The target is a zinc finger CGNR domain-containing protein from Clostridium.

Target sequence: MDLICFDFINSKWYKEQDGIEPFTKQEWVNKFLITWNLATLPIAEQEDLNELINLRDLLVSIVEHIQERGSISREHIVELNNFMSKTPVYRKIQVYEKQLVLDYECSFYNWKHVINRILGSFAELICNHSIDNIKVCENSSCRFVFYDSSKNHSKRWCCDTCRNLIKVRNFRAKHKEKFK

Starting nanobody, numbered sequentially along the chain: EVQLVESGGGLVQAGDSLRLSCTASGRTDSIAAAAWFRQAPGKEREFVSVIRLLFDRTDYADSVRGRFSISADSAKNTVYLQMNSLKPEDTAVYYCAVLVVARDGSLSRESTYDHWGQGTQVTVSS

In silico complex, binder last:
């Protein structure tokens, strides 16, 4: 299950060799927005960039708390609601192929709208899905968050790339320890 | 409006390797994921591999895991499938597919993908 909130959280761990924040790189920002059917935006000015980074750090801390405690703290709910209060949405009835759909929209397309999309994705996840299936990749060099839809909640890595890297590393480490 | 052209198929012996290429043209700046599917004679088309392009993350069908490797070259708008230790069971027409916009669908399902190539034949003799 792919969600905009996961790609947003995972951008914390996706720092290229230069260690530069991805949200300051126009090419990466364009790819992130287009991936989620959002029109491109110029690089966020400092105020909006700070909001993005603060929100990302909050979402990371919530996921880490879920991993440690199996729950979401009251303090985290207050912080989420504080962010949501900064990006109010309007209800709108839309027609899709002669069906009526209740939708939620921001007034203007800007970085506040993108923050609202990320918040909505995360709120939907924690309210309507099992938080026990929200996992962090066990490859310590990766740390990507993913949703484990496997039958026994047994998925340990975000993708096969990470699974294979860890298996190769463990094999090499086991062989080295064999002579001690 | 996205057009996909596969290449690299052919006839090989069991144990050999092949590398398939899928080159995209048109509006390629909006591709969220690229995948390979295959269809053996008399069978339904099945998932082989996928790469999510935002972070270059990969997944594979169980039957090919450890033998096949998917990769992408953004500069060339090309996705590759490296197929090692080929078996007669790998004989199929291999199709490239792309997903333009991410959504809640499974990346292993045919219906998730927006655009498809015409396919390239891979034949592995015993």
């Amino acid at each position: 299950m792919d969600l905009i909130c996961f790609d947003f959280i995972n951008s914390k761990w996706y720092k290229e060799q230069d260690g530069i924040e991805p949200f300051t790189k126009q090419e990466w920002v364009n790819k992130f927005l287009i991936t989620w059917n959002l029109a491109t935006l110029p690089i966020a000015e400092q105020e909006d960039l700070n909001e993005l980074i603060n929100l990302r750090d909050l979402l990371v801390s919530i996921v880490e708390h879920i991993q440690e405690r199996g729950s979401i703290s009251r303090e985290h709910i207050v912080e989420l609601n504080n962010f949501m209060s900064k990006t109010p949405v309007y209800r709108k009835i839309q027609v899709y192929e002669k069906q009526l759909v209740l939708d939620y929209e921001c007034s203007f397309y800007n970085w506040k709208h993108v923050i609202n999309r990320i918040l909505g994705s995360f709120a939907e996840l924690i309210c309507n899905h099992s938080i026990d299936n929200i996992k962090v990749c066990e490859n310590s060099s990766c740390r990507f968050v993913f949703y484990d839809s496997s039958k026994n909640h047994s998925k340990r890595w975000c993708c096969d790339t990470c699974r294979n890297l860890i298996k190769v590393r463990n094999f090499r480490a086991k062989h080295k320890e064999k002579f001690k | 409006e996205v057009q996909l052209v596969e290449s690299g198929g052919g006839l090989v012996q069991a144990g050999d390797s092949l590398r398939l290429s899928c080159t995209a043209s048109g509006r390629t700046d909006s591709i969220a994921a690229a995948a390979w599917f295959r269809q053996a004679p008399g069978k339904e088309r099945e998932f082989v591999s996928v790469i999510r392009l935002l972070f270059d993350r990969t997944d594979y069908a169980d039957s090919v895991r450890g033998r096949f490797s998917i990769s992408a070259d953004s500069a060339k708008n090309t996705v590759y499938l490296q197929m090692n230790s080929l078996k007669p069971e790998d004989t199929a027409v291999y199709y490239c597919a792309v997903l333009v916009v991410a959504r809640d669908g499974s990346l292993s399902r045919e219906s998730t993908y927006d655009h498809w190539g015409q396919g390239t034949q891979v034949t592995v003799s015993s």

Every structure and outcome here is computed rather than measured, with each effect judged by comparing predicted interfaces.

## Step 1: Phe55 in CDR2

Does tryptophan in place of the binder's Phe55 improve the fit to the target? No, predicted binding is far worse. The phenylalanine rests among the target's Asp7, Asn10, Ser11, Tyr14, Trp28 and Phe144. The larger ring may be hard to accommodate, but the variant cannot be placed reliably on the target, so there are no new contacts to inspect. The starting nanobody remains the template, the best design so far and the basis for the next step.

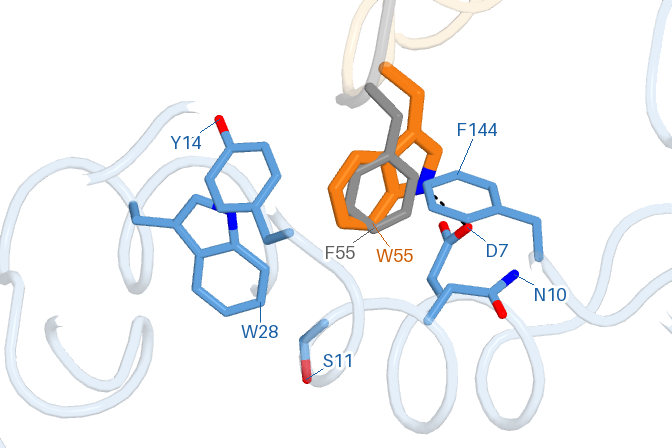
Tryptophan in place of Phe55, with the old side chain gray, the new one orange, and the target's Asp7, Asn10, Ser11, Tyr14, Trp28 and Phe144 blue. Dashes in these pictures mark polar contacts in a single prediction; some don't hold up in repeat predictions, and the text doesn't count them.

## Step 2: Leu107 in CDR3

Does the variant with isoleucine in place of Leu107 lose affinity? No, predicted affinity is preserved. Either residue only grazes the target's Asp2, so rearranging the side chain's branches probably matters little. The binder's Arg52 loses its salt bridge to target Asp7 at no apparent cost. With nothing gained, the template keeps leucine.

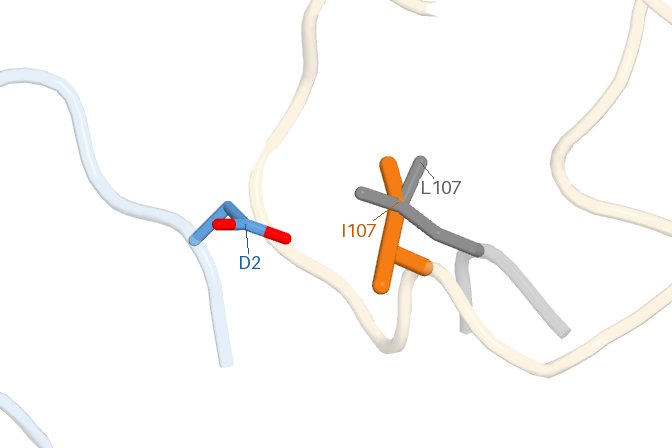
Isoleucine in place of Leu107, beside target Asp2.

## Step 3: Ser30 in CDR1

Does aspartate in place of Ser30 undermine what the template does well? Yes, modelled binding weakens. Both residues lie against the target's Ile34, and the binder's Ala32 gains contact with target Thr35. The contacts don't explain the decline, though a charge beside a hydrophobic side chain may be costly. Serine stays.

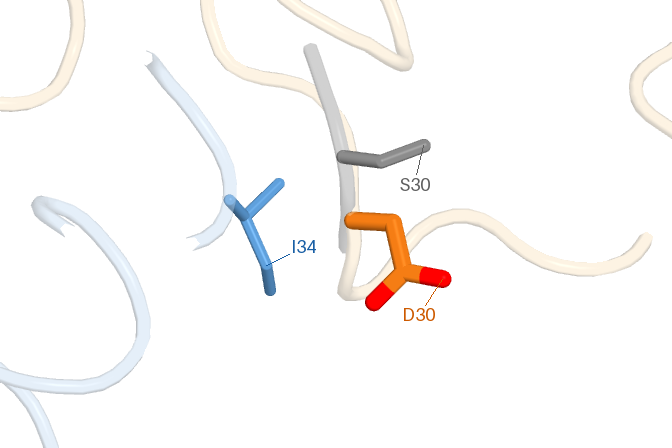
Aspartate in place of Ser30, beside target Ile34.

## Step 4: Thr58 in CDR2

Should we expect leucine in place of Thr58 to boost binding? No, expect about the same. Threonine's side-chain hydrogen bond to the target's Thr161 gives way to one from the binder's backbone, while the backbone pairing with target Asp160 survives. The main chain seems to do much of the work here. The template is unchanged.

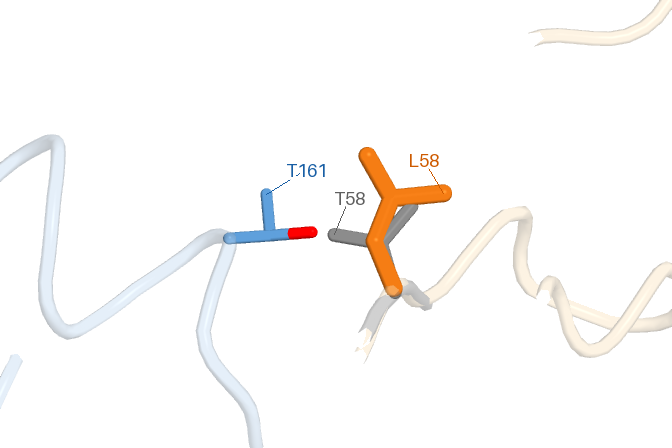
Leucine in place of Thr58, beside target Thr161.

## Step 5: Leu54 and Asp104

Is the variant with alanine in place of Leu54 and tyrosine in place of Asp104 predicted to be the better binder? No, it is predicted to be far worse. In the template, Leu54 nestles against the target's Asp7, Trp28, Lys31 and Phe32, while Asp104 only brushes target Asp2 and Leu3.

The variant has no dependable bound structure. Losing leucine's hydrophobic bulk is a plausible cause, but the two substitutions cannot be judged separately. Neither is kept.

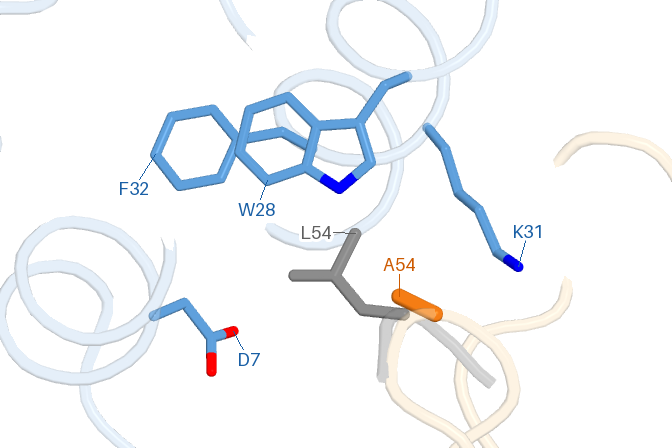
Alanine in place of Leu54, with the variant laid onto the earlier design's pose near target Asp7, Trp28, Lys31 and Phe32.

## Step 6: Asp59 in CDR2

Does asparagine in place of Asp59 improve complementarity with the target? Yes, predicted binding improves. The aspartate touches the target's Cys159 and hydrogen-bonds to the backbone of target Asp160, which brings two negative charges close together. Asparagine has nearly the same shape and keeps those contacts without the charge, so the gain probably comes from relieving repulsion. This variant becomes the template.

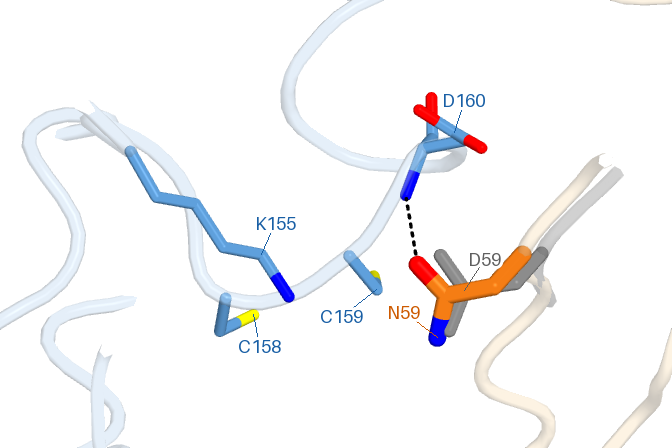
Asparagine in place of Asp59, with target Lys155, Cys158, Cys159 and Asp160.

## Step 7: Ser106 in CDR3

Does the variant with tyrosine in place of Ser106 lose affinity? Yes, predicted affinity falls. Serine has no consistent partner on the target, whereas tyrosine reaches target Met1 and hydrogen-bonds to target Ser149. Nearby, the binder's Asp104 settles against target Leu3, and its Gly105 and Leu107 engage target Asp2. These additions leave the decline unexplained: more contact need not mean a better design. The template keeps serine.

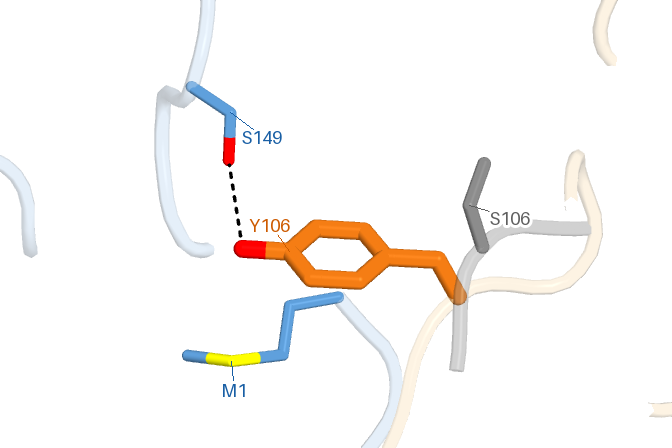
Tyrosine in place of Ser106, with target Met1 and Ser149.

## Step 8: Phe55 with Asn59 present

Does tryptophan in place of Phe55 undermine the current template? Yes, modelled binding is worse. Tryptophan's ring NH can donate a hydrogen bond, and the new residue does form one with the target's Asp7. It also picks up target Ser11, but lets go of target Tyr14, while the neighboring binder residue Leu54 loses target Trp28. The disturbed aromatic packing may outweigh the new bond. Phenylalanine stays in the template.

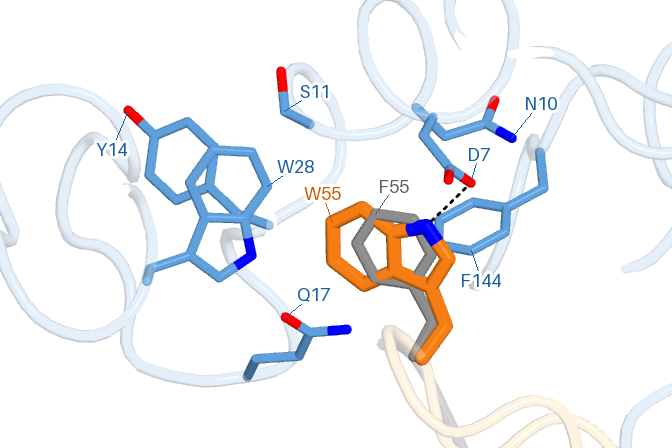
Tryptophan in place of Phe55, with target Asp7, Asn10, Ser11, Tyr14, Gln17, Trp28 and Phe144.

## Step 9: Val101 and Leu107

Should we expect a boost from asparagine in place of Val101 together with phenylalanine in place of Leu107? Yes, stronger binding is predicted. Position 101 touches the target's Asn37 before and after, now with a polar side chain. Where leucine only skimmed target Asp2, Phe107 hydrogen-bonds to it through the backbone and lies against target Asp2, Thr35 and Trp36.

Elsewhere, the binder's Ala32, Phe55 and Arg103 gain contact with target Thr35, Ser11 and Tyr96, respectively. Its Arg52 loses packing and a salt bridge with target Asp2, and its Leu53 loses a backbone hydrogen bond to target Lys31. The new aromatic packing is an appealing explanation, but the credit belongs to the pair. Both substitutions enter the template.

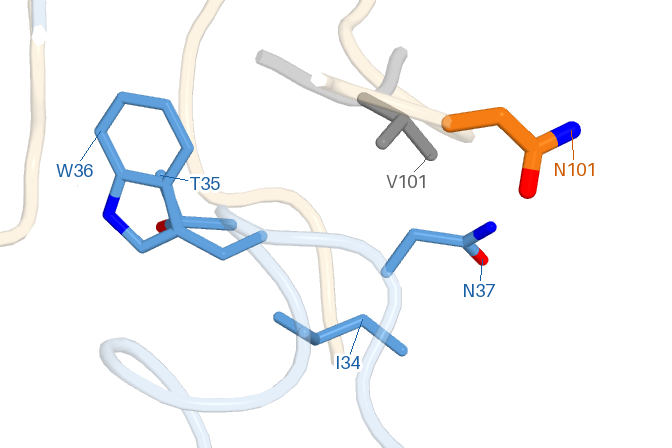
Asparagine in place of Val101, with target Ile34, Thr35, Trp36 and Asn37.

## Step 10: Ala32 and Gly105

Is the variant with leucine in place of Ala32 and isoleucine in place of Gly105 predicted to bind better? No, it is predicted to bind far worse. Position 32 shifts from the target's Thr35 to its Lys31 and Ile34. Position 105 trades a backbone hydrogen bond with target Asp2 for packing against target Thr35 and Trp36.

The binder's Ala102 gains target Thr35, but its Asn101 leaves target Asn37 and its Asn59 loses target Cys159 and Asp160. Such scattered changes suggest that bulk at one or both sites shifts how the nanobody sits. Both substitutions are dropped.

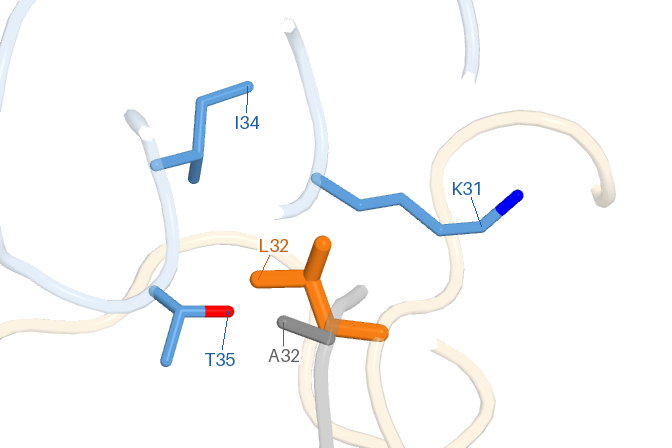
Leucine in place of Ala32, with target Lys31, Ile34 and Thr35.

## Step 11: Phe55 with the revised CDR3

Does tryptophan in place of Phe55 improve the fit of this template? Yes, predicted binding improves. Tryptophan hydrogen-bonds to the target's Asp7 and retains all of phenylalanine's partners: target Asp7, Asn10, Ser11, Tyr14, Trp28 and Phe144. The binder's Leu54 also stays against target Trp28.

Unlike in step 8, the new bond costs no packing. The two templates differ only at positions 101 and 107, so those CDR3 substitutions may seat the nanobody in a way that suits the larger ring. Trp55 joins the template.

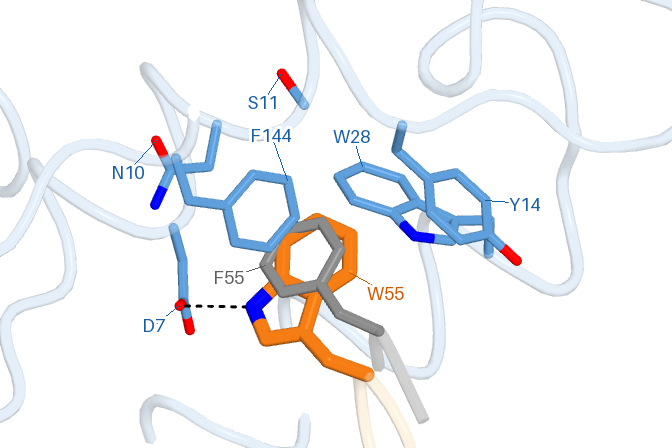
Tryptophan in place of Phe55, among target Asp7, Asn10, Ser11, Tyr14, Trp28 and Phe144.

## Step 12: Leu54 in CDR2

Does the variant with tryptophan in place of Leu54 lose affinity? Yes, predicted affinity drops. The new ring still meets the target's Trp28 and Lys31 but gives up target Asp7 and Phe32, and the binder's Trp55 loses target Trp28. Adjacent tryptophans probably crowd this helical surface. The template keeps leucine.

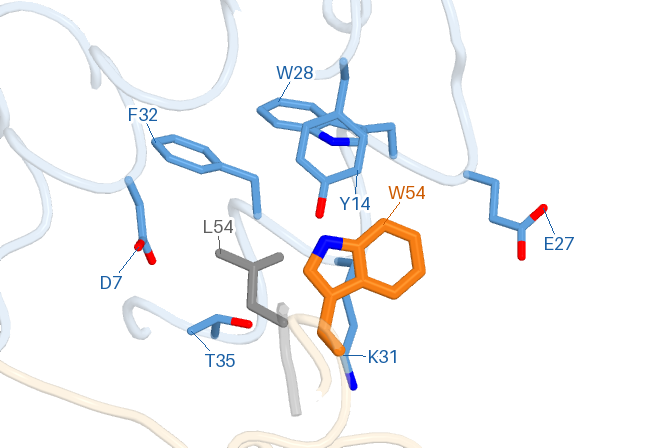
Tryptophan in place of Leu54, with target Asp7, Tyr14, Glu27, Trp28, Lys31, Phe32 and Thr35.

## Step 13: Trp55 and Asp104

Do methionine in place of Trp55 and tyrosine in place of Asp104 undermine the template? Yes, modelled binding is far worse. Methionine loses the hydrogen bond to the target's Asp7 and the contacts with its Ser11 and Trp28. In this template, Asp104 touches target Leu3 and hydrogen-bonds to target Ser121 and the backbone of target Ile4. Tyrosine exchanges all that for contact with target Tyr96.

The binder's Asn59 also loses target Cys159 and Asp160, and its Phe107 loses the hydrogen bond to target Asp2. New links, including a salt bridge from binder Arg109 to target Glu97, do not appear to compensate. Either substitution could be responsible, and neither is kept.

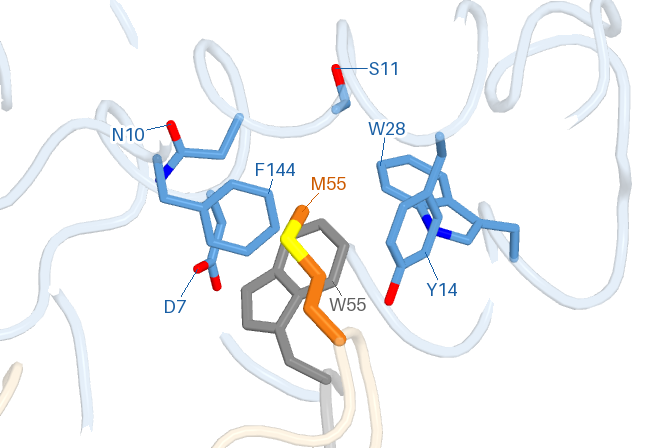
Methionine in place of Trp55, with target Asp7, Asn10, Ser11, Tyr14, Trp28 and Phe144.

## Step 14: Asn101 in CDR3

Should we expect leucine in place of Asn101 to boost binding? No, expect a decline. Both residues touch the target's Asn37. Farther away, the binder's Leu53 regains its backbone hydrogen bond to target Lys31, while its Leu54 loses target Trp28. An amide may suit the polar neighbor better, or the cost may lie in that distant change. Asparagine stays.

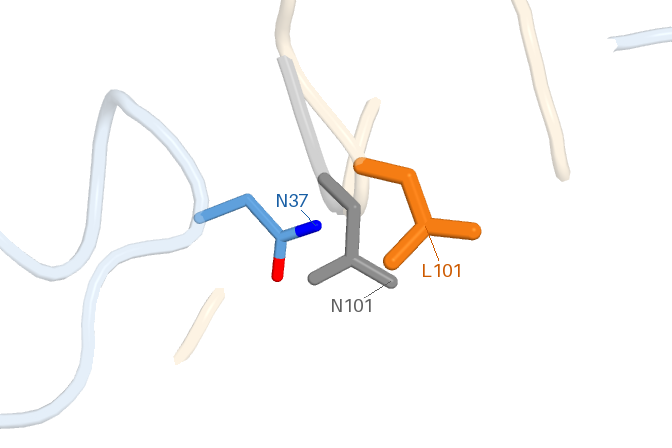
Leucine in place of Asn101, beside target Asn37.

## Step 15: Asp29 in CDR1

Is the variant with tyrosine in place of Asp29 predicted to be the better binder? No, it is predicted to be comparable. Either side chain makes only glancing contact with the target's Ile34, which probably explains why such different chemistry has so little effect. The template is unchanged.

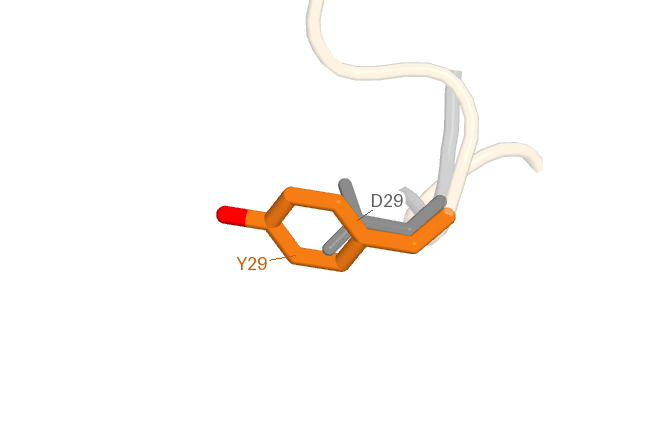
Tyrosine in place of Asp29, with no target residue near enough to be drawn.

## Step 16: Leu54 and Thr58

Do isoleucine in place of Leu54 and arginine in place of Thr58 improve complementarity? No, predicted binding worsens. Isoleucine keeps the target's Trp28, Lys31 and Phe32 but no longer reaches its Asp7. Arginine preserves the backbone hydrogen bonds to target Asp160 and Thr161 but loses the side-chain bond to the latter. Position 58 tolerated leucine in step 4, though with a different side chain and template here, the cause remains open. Neither substitution is kept.

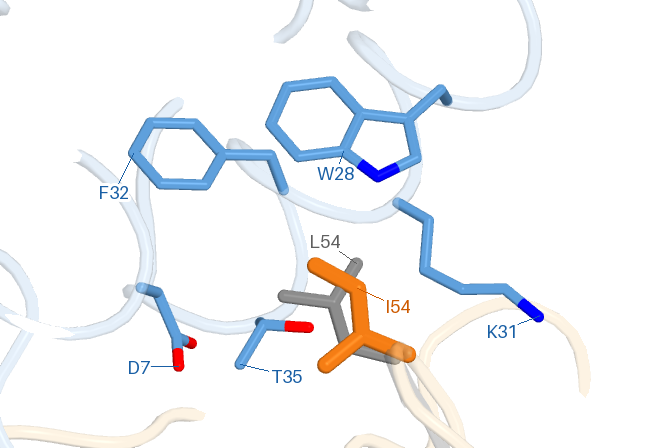
Isoleucine in place of Leu54, with target Asp7, Trp28, Lys31, Phe32 and Thr35.

## What this target wants

The best design is the template from step 11, carrying Trp55, Asn59, Asn101 and Phe107. Its interface is modelled with confidence, and it is predicted to bind far better than the starting nanobody.

Final sequence: EVQLVESGGGLVQAGDSLRLSCTASGRTDSIAAAAWFRQAPGKEREFVSVIRLLWDRTNYADSVRGRFSISADSAKNTVYLQMNSLKPEDTAVYYCAVLVNARDGSFSRESTYDHWGQGTQVTVSS

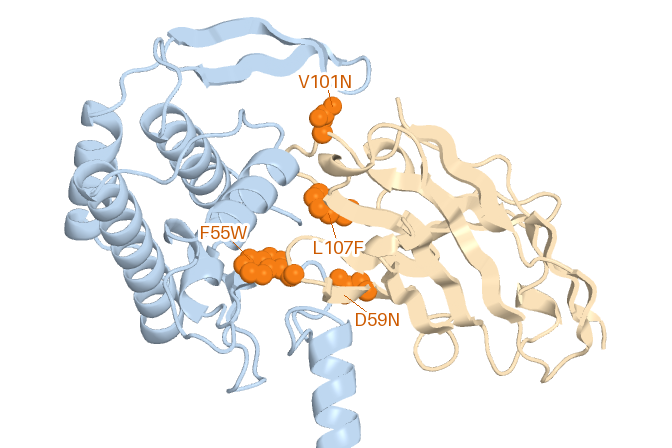
The whole final complex, with the target pale blue, the binder pale orange, and side chains that differ from the start as orange spheres.

The predictions favor a closely fitted hydrophobic pair in CDR2. The binder's Leu54 spans target Asp7, Trp28, Lys31 and Phe32, and every variant replacing it fares worse, although only tryptophan is tried alone. Position 55 suits an aromatic ring against target Tyr14, Trp28 and Phe144. Tryptophan adds a hydrogen bond to target Asp7, but comes out ahead only with Asn101 and Phe107 present.

Around the target's Cys159, Asp160 and Thr161, the models favor backbone hydrogen bonds from binder positions 58 and 60, and a neutral amide at 59. The binder's Arg65 and Arg52 form salt bridges to target aspartates, though neither is varied.

In CDR3, the favored combination is a small polar residue at 101 beside target Asn37 and an aromatic ring at 107 against target Asp2 and Trp36. Between them, the binder's Asp104 and Gly105 hydrogen-bond to the target's N-terminal stretch.

The predictions argue against negative charge at binder positions 30 and 59, tryptophan at 54, leucine at 101, tyrosine at 106, and enlarging 32 and 105 together. Both variants with tyrosine at 104 also fare far worse, though each carries another substitution. These preferences can depend on the template, so a rejected substitution may deserve another try once the interface has changed.